A nanobody against an SMI1/KNR4 family protein

The surface this nanobody covers on its target, an SMI1/KNR4 family protein from Eubacteriales, is built from strands, loops and parts of helices, and mixes exposed tyrosines with acidic side chains. All structures and binding effects described here come from computation, not measurement.

Target sequence: MTIQDLQTRLFELDIPHYYYNICGSGDDEEQRICLMNENGKWVVYYSEDGDRMEVSEYADESQACEDCLSRLSN

Starting nanobody: QVQLVESGGGLVQAGGSLRLSCAASGRTSILLRMGWFRQAPGKEREFVAAISVRVGRTYYADSVKGRFTISRDNAKNTVYLQMNSLKPEDTAVYYCAATDGPSRYPDAASVYAYWGQGTQVTVSS

Here is the predicted structure of the unmutated complex.
């Protein structure tokens, strides 16, 4: 799964774009599930009060996208 | 499409306790934060407490810290406000509120989309 596949899937599930921030896709990270590439690592987290919470890191884009989708669909 | 109904208000003596409940119904899966506001006669509505639905982080007004506790039950559709060591200054109509999406400011009434009808709390001296 690529980031493009993830965004297509989120649209098909009717998940509004303002519930997440994928590589800067939104205006803010607050109370959102975020997926970022940082120094060659894929990072998935929830952000609140400027804190990253529930942080997971992946070398593989597909695994990060699957984690992000799972958090947003449940 | 979300409805909030408060209960548990009433008359209590200073130093006493009350527990307010807020039942949410409808499309509750879209709620990310729930909280309590209060309004005394002649005053503006003020923030009391809030809880993050996902992670359970809590927020309190300075005037109630240490006396009030916000919590959410396992059903995820009901929020409680345990009010201890009540003072006459706590007399107000208490409103349950919920956001309909991400918000940055847990204490700002403007970020809350859904509101209950309110429940009266009266603290006598």
């Amino acid at each position: 799964m690529t980031i493009q596949d993830l965004q297509t899937r989120l649209f098909e599930l009717d998940i509004p774009h303002y519930y997440y921030n994928i590589c800067g896709s939104g205006d803010d990270e607050e109370q959102r599930i975020c997926l970022m590439n940082e120094n060659g690592k894929w990072v998935v987290y929830y952000s609140e009060d400027g804190d990253r919470m529930e942080v997971s890191e992946y070398a593989d884009e597909s695994q990060a996208c699957e984690d992000c989708l799972s958090r947003l669909s449940n | 499409q979300v409805q909030l109904v408060e209960s548990g208000g009433g008359l209590v003596q200073a130093g006493g306790s009350l527990r307010l409940s807020c039942a949410a119904s409808g499309r509750t899966s879209i709620l990310l934060r729930m909280g309590w506001f209060r309004q005394a006669p002649g005053k503006e509505r003020e923030f009391v407490a809030a809880i993050s639905v996902r992670v359970g982080r809590t927020y309190y007004a300075d005037s109630v810290k240490g006396r009030f506790t916000i919590s959410r039950d396992n059903a995820k559709n009901t929020v409680y406000l345990q009010m201890n060591s009540l003072k006459p200054e706590d007399t107000a109509v208490y409103y349950c509120a919920a956001t309909d999406g991400p918000s940055r400011y847990p204490d700002a009434a403007s970020v809350y989309a859904y509101w209950g009808q309110g429940t009266q709390v009266t603290v006598s001296s």

Residues are numbered sequentially along each chain, not by an antibody scheme. Every replacement is in the binder, and each step is made on the running best and compared with it.

Step 1. In CDR2, S52 hydrogen-bonds to target E48, while R57 bonds to that residue's backbone and forms salt bridges with target D49 and D51. In CDR3, D100 only grazes target Y19. What does S52→Y/R57→K/D100→P do?

Prediction: Binding is much weaker in the model, which finds no reliable placement for the nanobody. Tyrosine may crowd the serine's site and proline may distort CDR3, but the three effects cannot be separated. The starting design remains the running best.

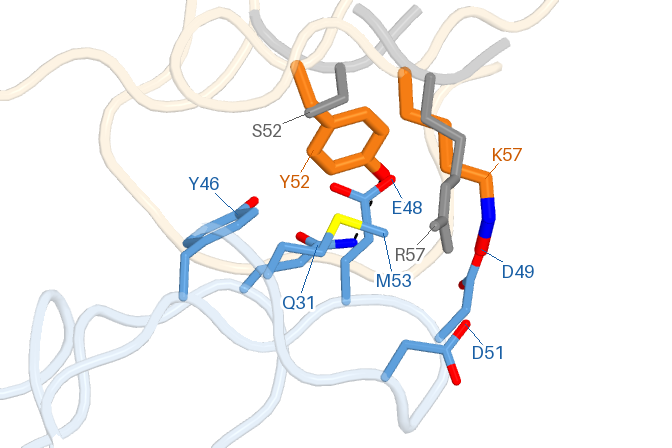
R57→K and S52→Y near target E48, D49 and D51, with old side chains gray, new ones orange and target residues blue, as in all the close-ups. In every panel, a dashed line is a polar contact in that particular model; the discussion ignores those that don't recur across predictions.

Step 2. The backbone of I30 in CDR1 hydrogen-bonds to target Y19, Y59 in CDR2 hydrogen-bonds to target E48 and D49, and R104 in CDR3 pairs with target D28 and lies against E30. How does I30→L/Y59→I/R104→L fare?

Prediction: It is expected to reduce affinity sharply, leaving the binding mode uncertain, and is dropped. Aliphatic side chains at 59 and 104 cannot hydrogen-bond to carboxylates, which may explain the loss.

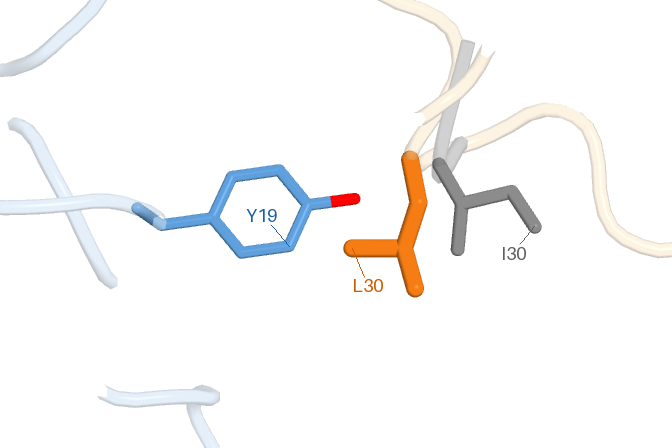
I30→L beside target Y19, overlaid on the earlier design's pose.

Step 3. In CDR2, R54 rests on target Y46 and forms a salt bridge with target E54, close to the like charge of target R71. V55 touches target Y46 and M53. What follows from R54→K/V55→K?

Prediction: Predicted binding is far weaker, with no dependable pose, so neither is kept. Lysine preserves the charge at 54 but lacks arginine's flat, multi-donor guanidinium group. Either replacement could be responsible.

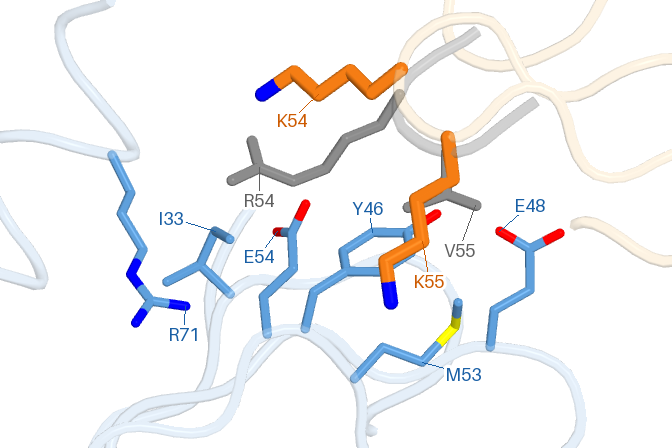
R54→K and V55→K near target Y46, M53, E54 and R71, overlaid on the earlier pose.

Step 4. Binder R33 in CDR1 forms a salt bridge with target E48, and G101 in CDR3 only brushes target Y19 and Q31. What is the effect of R33→H/G101→Y?

Prediction: The pair is expected to enhance affinity and becomes the running best. Y101 lies against target Y18, while H33 gives up the salt bridge and just skims target Q31. The nanobody shifts: S29 gains a hydrogen bond to the backbone of target N74, I30 settles against target Y19, and L32 reaches target Y46. V55 leaves target Y46, and R57 loses its bonds to target D51 and the E48 backbone. The new aromatic contact plausibly helps, though neither replacement is tested alone.

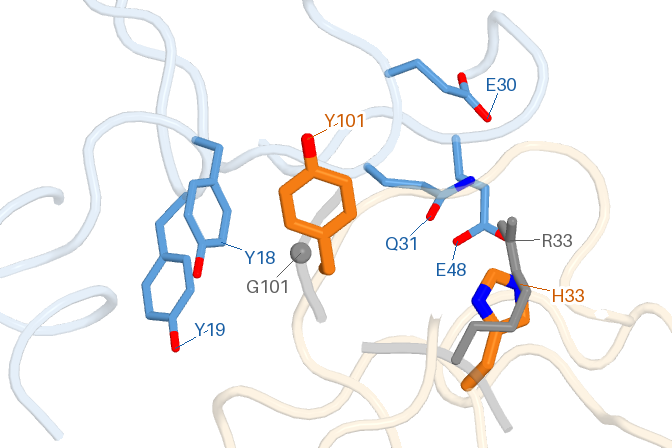
R33→H and G101→Y with target Y18, Y19, Q31 and E48.

Step 5. D100 now hydrogen-bonds to target Y19 and sits against it. What happens with D100→K?

Prediction: Modelled binding becomes much weaker and no clear complex emerges, so D100 stays. A short hydrogen-bond acceptor probably suits the tyrosine better than a long, positive side chain does.

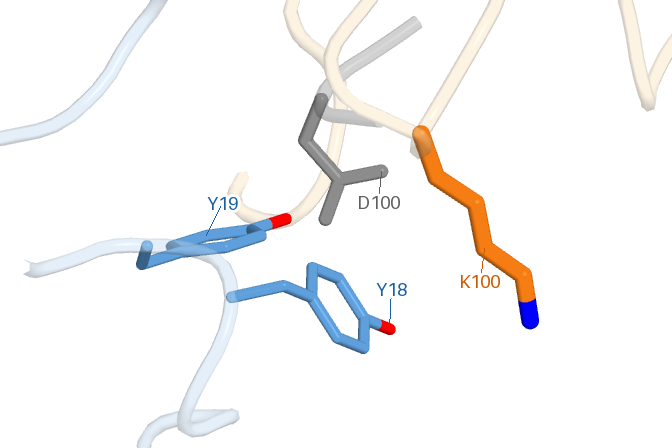
D100→K next to target Y18 and Y19.

Step 6. S52 still hydrogen-bonds to target E48. How does S52→Q compare?

Prediction: A large loss of affinity is expected, and the pose is unresolved. Glutamine can also donate hydrogen bonds, so size is the likelier problem, as it may be for tyrosine in step 1. Serine is retained.

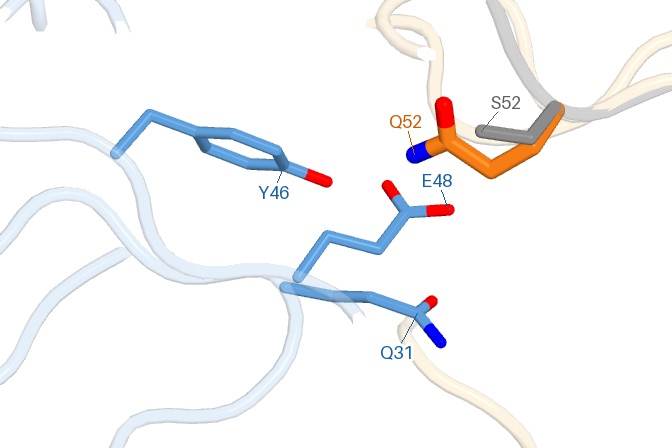
S52→Q near target Q31, Y46 and E48, overlaid on the earlier pose.

Step 7. R54 lies on target Y46 and pairs with target E54. What does R54→Y bring?

Prediction: Predicted binding is much weaker, without a trustworthy pose, and R54 stays. A ring could in principle stack on target Y46, but it cannot supply the salt bridge.

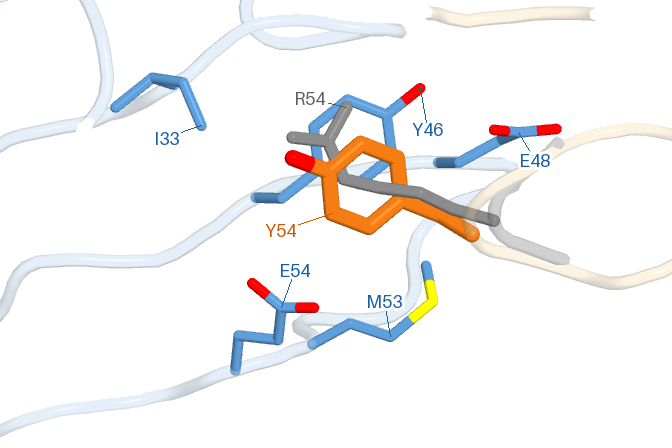
R54→Y among target I33, Y46, M53 and E54.

Step 8. S29 in CDR1 hydrogen-bonds to the backbone of N74, the target's last residue. What comes of S29→F?

Prediction: Predicted binding is stronger, and F29 joins the running best. The ring covers target S73 and N74. Burying more surface at this edge seems to be worth more than one exposed hydrogen bond.

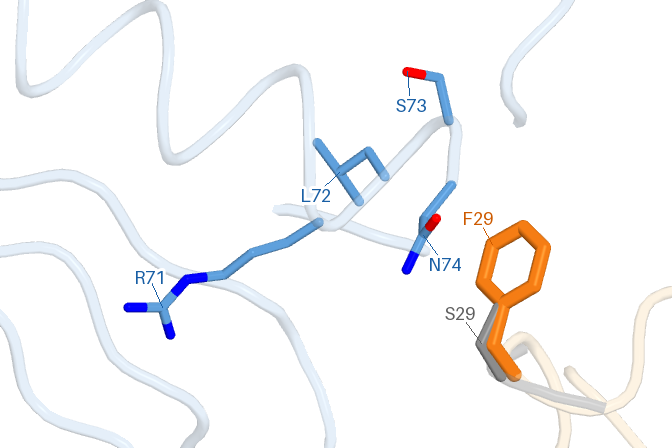
S29→F beside target R71, L72, S73 and N74.

Step 9. L32 in CDR1 touches target Q31 and Y46, R54 contacts target Y46 and E54, and R57 pairs with target D49. How does L32→R/R54→K/R57→K perform?

Prediction: Computed binding is about the same, so the running best is unchanged. Binder R32 keeps leucine's contacts and hydrogen-bonds to the backbone of target Q31. Both lysines preserve their salt bridges, and R104 gains contact with target E30. An even result may hide opposing effects.

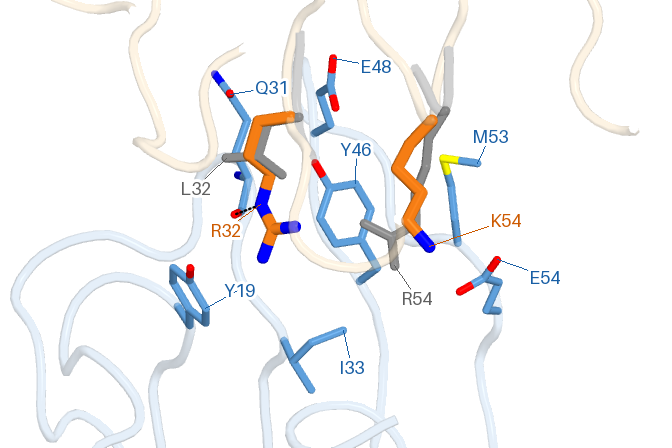
R54→K and L32→R with target Q31, Y46 and E54.

Step 10. R54 again starts against target Y46 and E54, and R57 paired with target D49. What about R54→K/R57→K, with L32 left in place?

Prediction: This is expected to reduce affinity greatly and is not kept. K57 still pairs with target D49, but K54 touches only target Y46 and loses its salt bridge. The sole difference from step 9 is position 32, so arginine there compensates, perhaps by steadying the pose through its backbone hydrogen bond to the target.

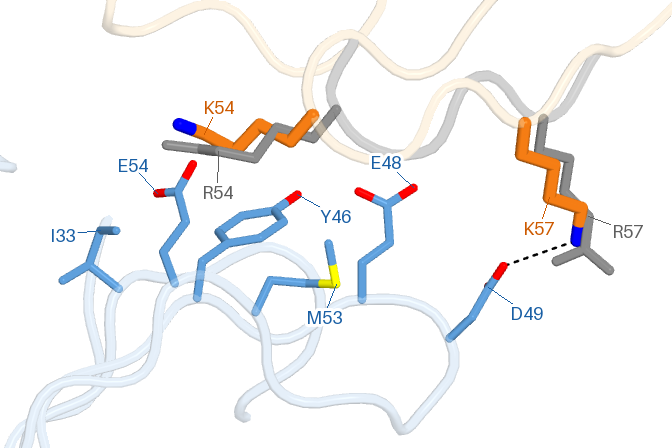
R54→K and R57→K near target Y46, D49 and E54.

Step 11. R57 has its salt bridge to target D49. What does R57→K do alone?

Prediction: Predicted binding is essentially unchanged, and R57 stays for now. The lysine makes only faint contact with target D49, suggesting that this bridge contributes little. The comparison points to R54→K as the source of the loss in step 10.

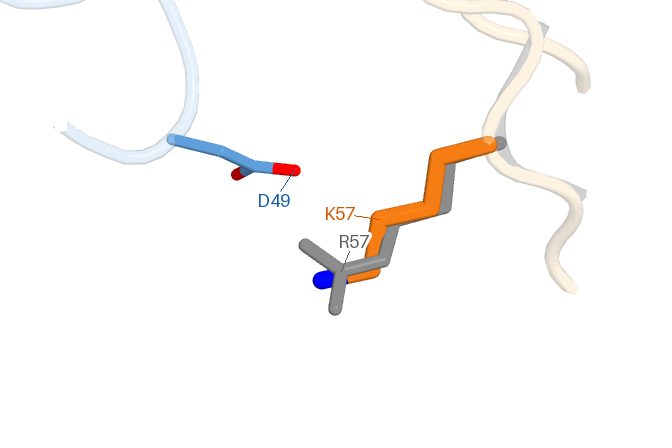
R57→K beside target D49.

Step 12. P102 in CDR3 nestles among target Y18, Q31 and R32. What is the result of P102→M?

Prediction: The model gives far weaker binding and cannot settle on a pose, so proline remains. Its compact ring probably both fits this spot and holds the loop in shape, which a flexible methionine would not.

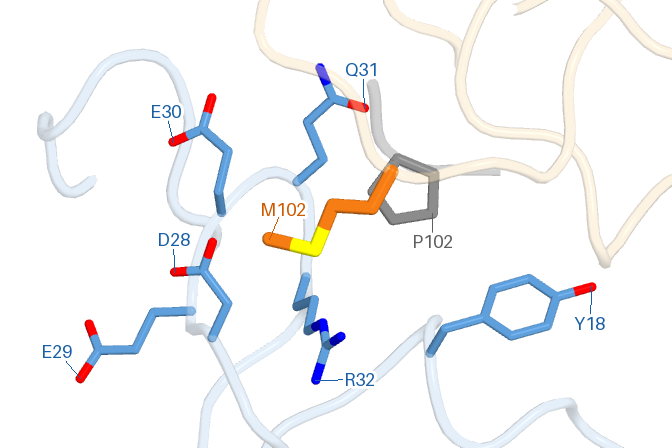
P102→M with target Y18, E30, Q31 and R32.

Step 13. H33 lightly touches target Q31, R54 engages target Y46 and E54, and D100 bonds to target Y19. Where does H33→R/R54→L/D100→Q lead?

Prediction: Affinity is expected to fall steeply, with no convincing complex, and the set is discarded. Leucine cannot pair with target E54, and glutamine changes the reach and charge at 100. The return to arginine at 33 cannot be judged separately.

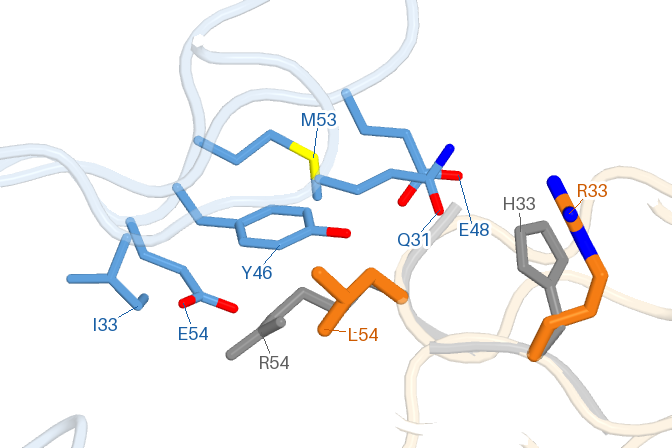
R54→L and H33→R near target Q31, Y46, E48 and E54, overlaid on the earlier pose.

Step 14. With H33 at the fringe of target Q31 and D100 bonded to target Y19, what does H33→N/D100→I do?

Prediction: Predicted binding is much weaker, so both are dropped. N33 hydrogen-bonds to target Q31, and I100 bonds to target Y19 only through its backbone. V55, R57 and R104 gain contacts with target Y46, D51 and E30 respectively, but F29 leaves target S73 and N74, and I30 no longer rests on target Y19. Losing that CDR1 edge may outweigh the gains.

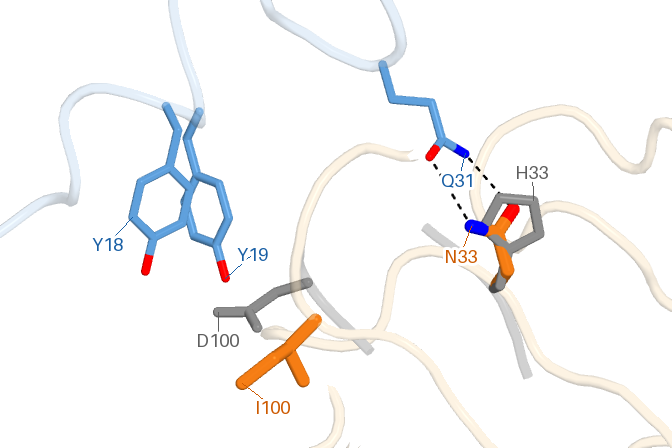
D100→I and H33→N with target Y18, Y19 and Q31.

Step 15. R27 in CDR1 has no lasting target contact, P102 sits among target Y18, Q31 and R32, and the backbone of S103 bonds to target Q31. How does R27→V/P102→W/S103→L turn out?

Prediction: The trio is expected to reduce affinity severely, with no well-defined pose, and is set aside. Extra bulk at the CDR3 tip is a likely cause, in keeping with step 12, though it is not isolated.

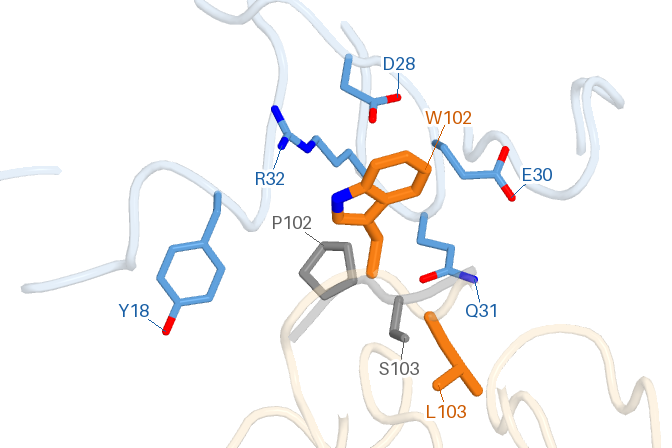
P102→W and S103→L near target Y18, D28, Q31 and R32.

Step 16. R54 contacts target Y46 and E54, R57 pairs with target D49, and Y101 lies against target Y18. What follows from R54→W/R57→P/Y101→E?

Prediction: Far weaker binding is predicted, the placement is uncertain, and nothing is carried forward. Two positive charges and an aromatic contact go at once, and a negative charge arrives near an acidic surface. Any of these could contribute.

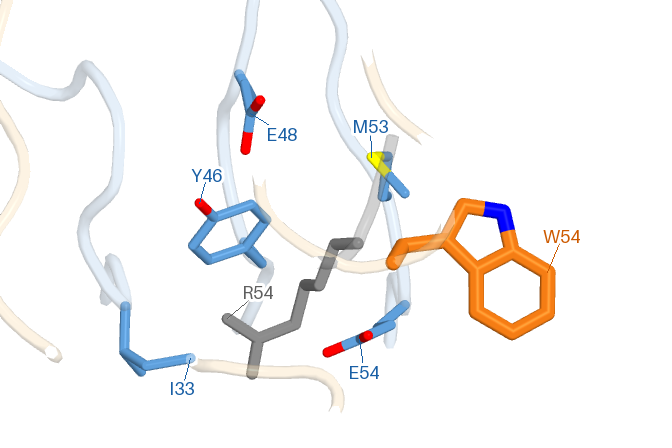
R54→W among target I33, Y46, M53 and E54, overlaid on the earlier pose.

Step 17. L32 touches target Q31 and Y46, V55 now lies against target E48 and M53, and R57 pairs with target D49. What is the effect of L32→R/V55→K/R57→K?

Prediction: Predicted binding is stronger, making this the running best. Binder R32 again bonds to the backbone of target Q31 while touching Q31 and Y46. K55 runs along target E48, D49 and M53 and forms salt bridges with D49 and D51, while K57 rests on and pairs with target D49. The added positive charge plausibly suits this acidic turn, but no single replacement can take the credit. K55 also appears in step 3, where the pose is the earlier one and R54 is replaced.

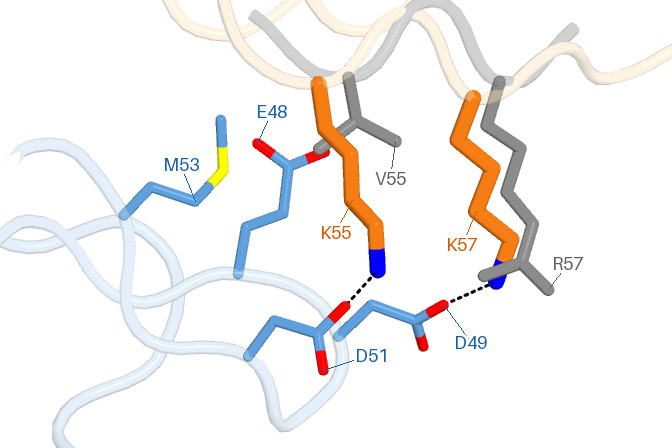
V55→K and R57→K with target E48, D49, D51 and M53.

The design from step 17 is the best overall. It carries S29→F/L32→R/R33→H/V55→K/R57→K/G101→Y, has a confidently modelled interface, and is predicted to bind far more strongly than the start.

Final nanobody: QVQLVESGGGLVQAGGSLRLSCAASGRTFILRHMGWFRQAPGKEREFVAAISVRKGKTYYADSVKGRFTISRDNAKNTVYLQMNSLKPEDTAVYYCAATDYPSRYPDAASVYAYWGQGTQVTVSS

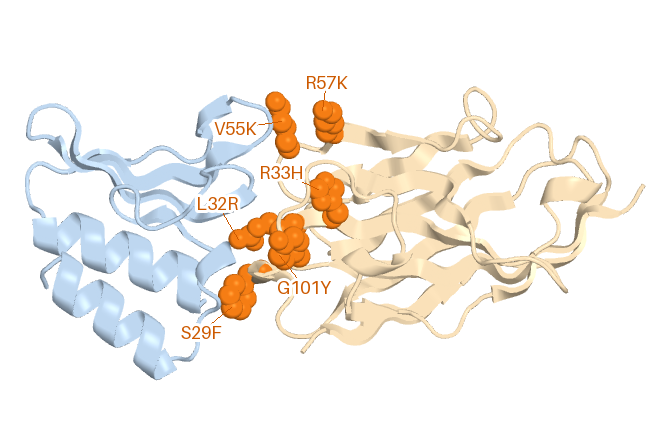
The whole final complex, with the target pale blue, the binder pale orange and the side chains that differ from the start as orange spheres.

For this target, the predictions favor positive side chains facing the acidic patches. Binder position 54 prefers arginine, which spans target Y46 and E54. Lysine at 55 and either lysine or arginine at 57 suit the turn holding target D49 and D51, and R104 pairs with target D28. Arginine at binder position 32 reaches the backbone of target Q31, and a small serine at 52 bonds to target E48.

They also favor close contact around the target's Y18, Y19 and C-terminus: phenylalanine at binder position 29, isoleucine at 30, a short acceptor such as aspartate at 100, tyrosine at 101 (tested with histidine at 33) and proline at 102, followed by the backbone bond from S103 to target Q31.

The changes to avoid are larger side chains at 52 and 102, loss of the aspartate at 100, and replacement of R54, where even lysine is tolerated only alongside binder R32. Salt bridges are not equally valuable here: the one from binder position 33 is given up in a step that improves predicted binding, and the one from 57 can fade with little effect.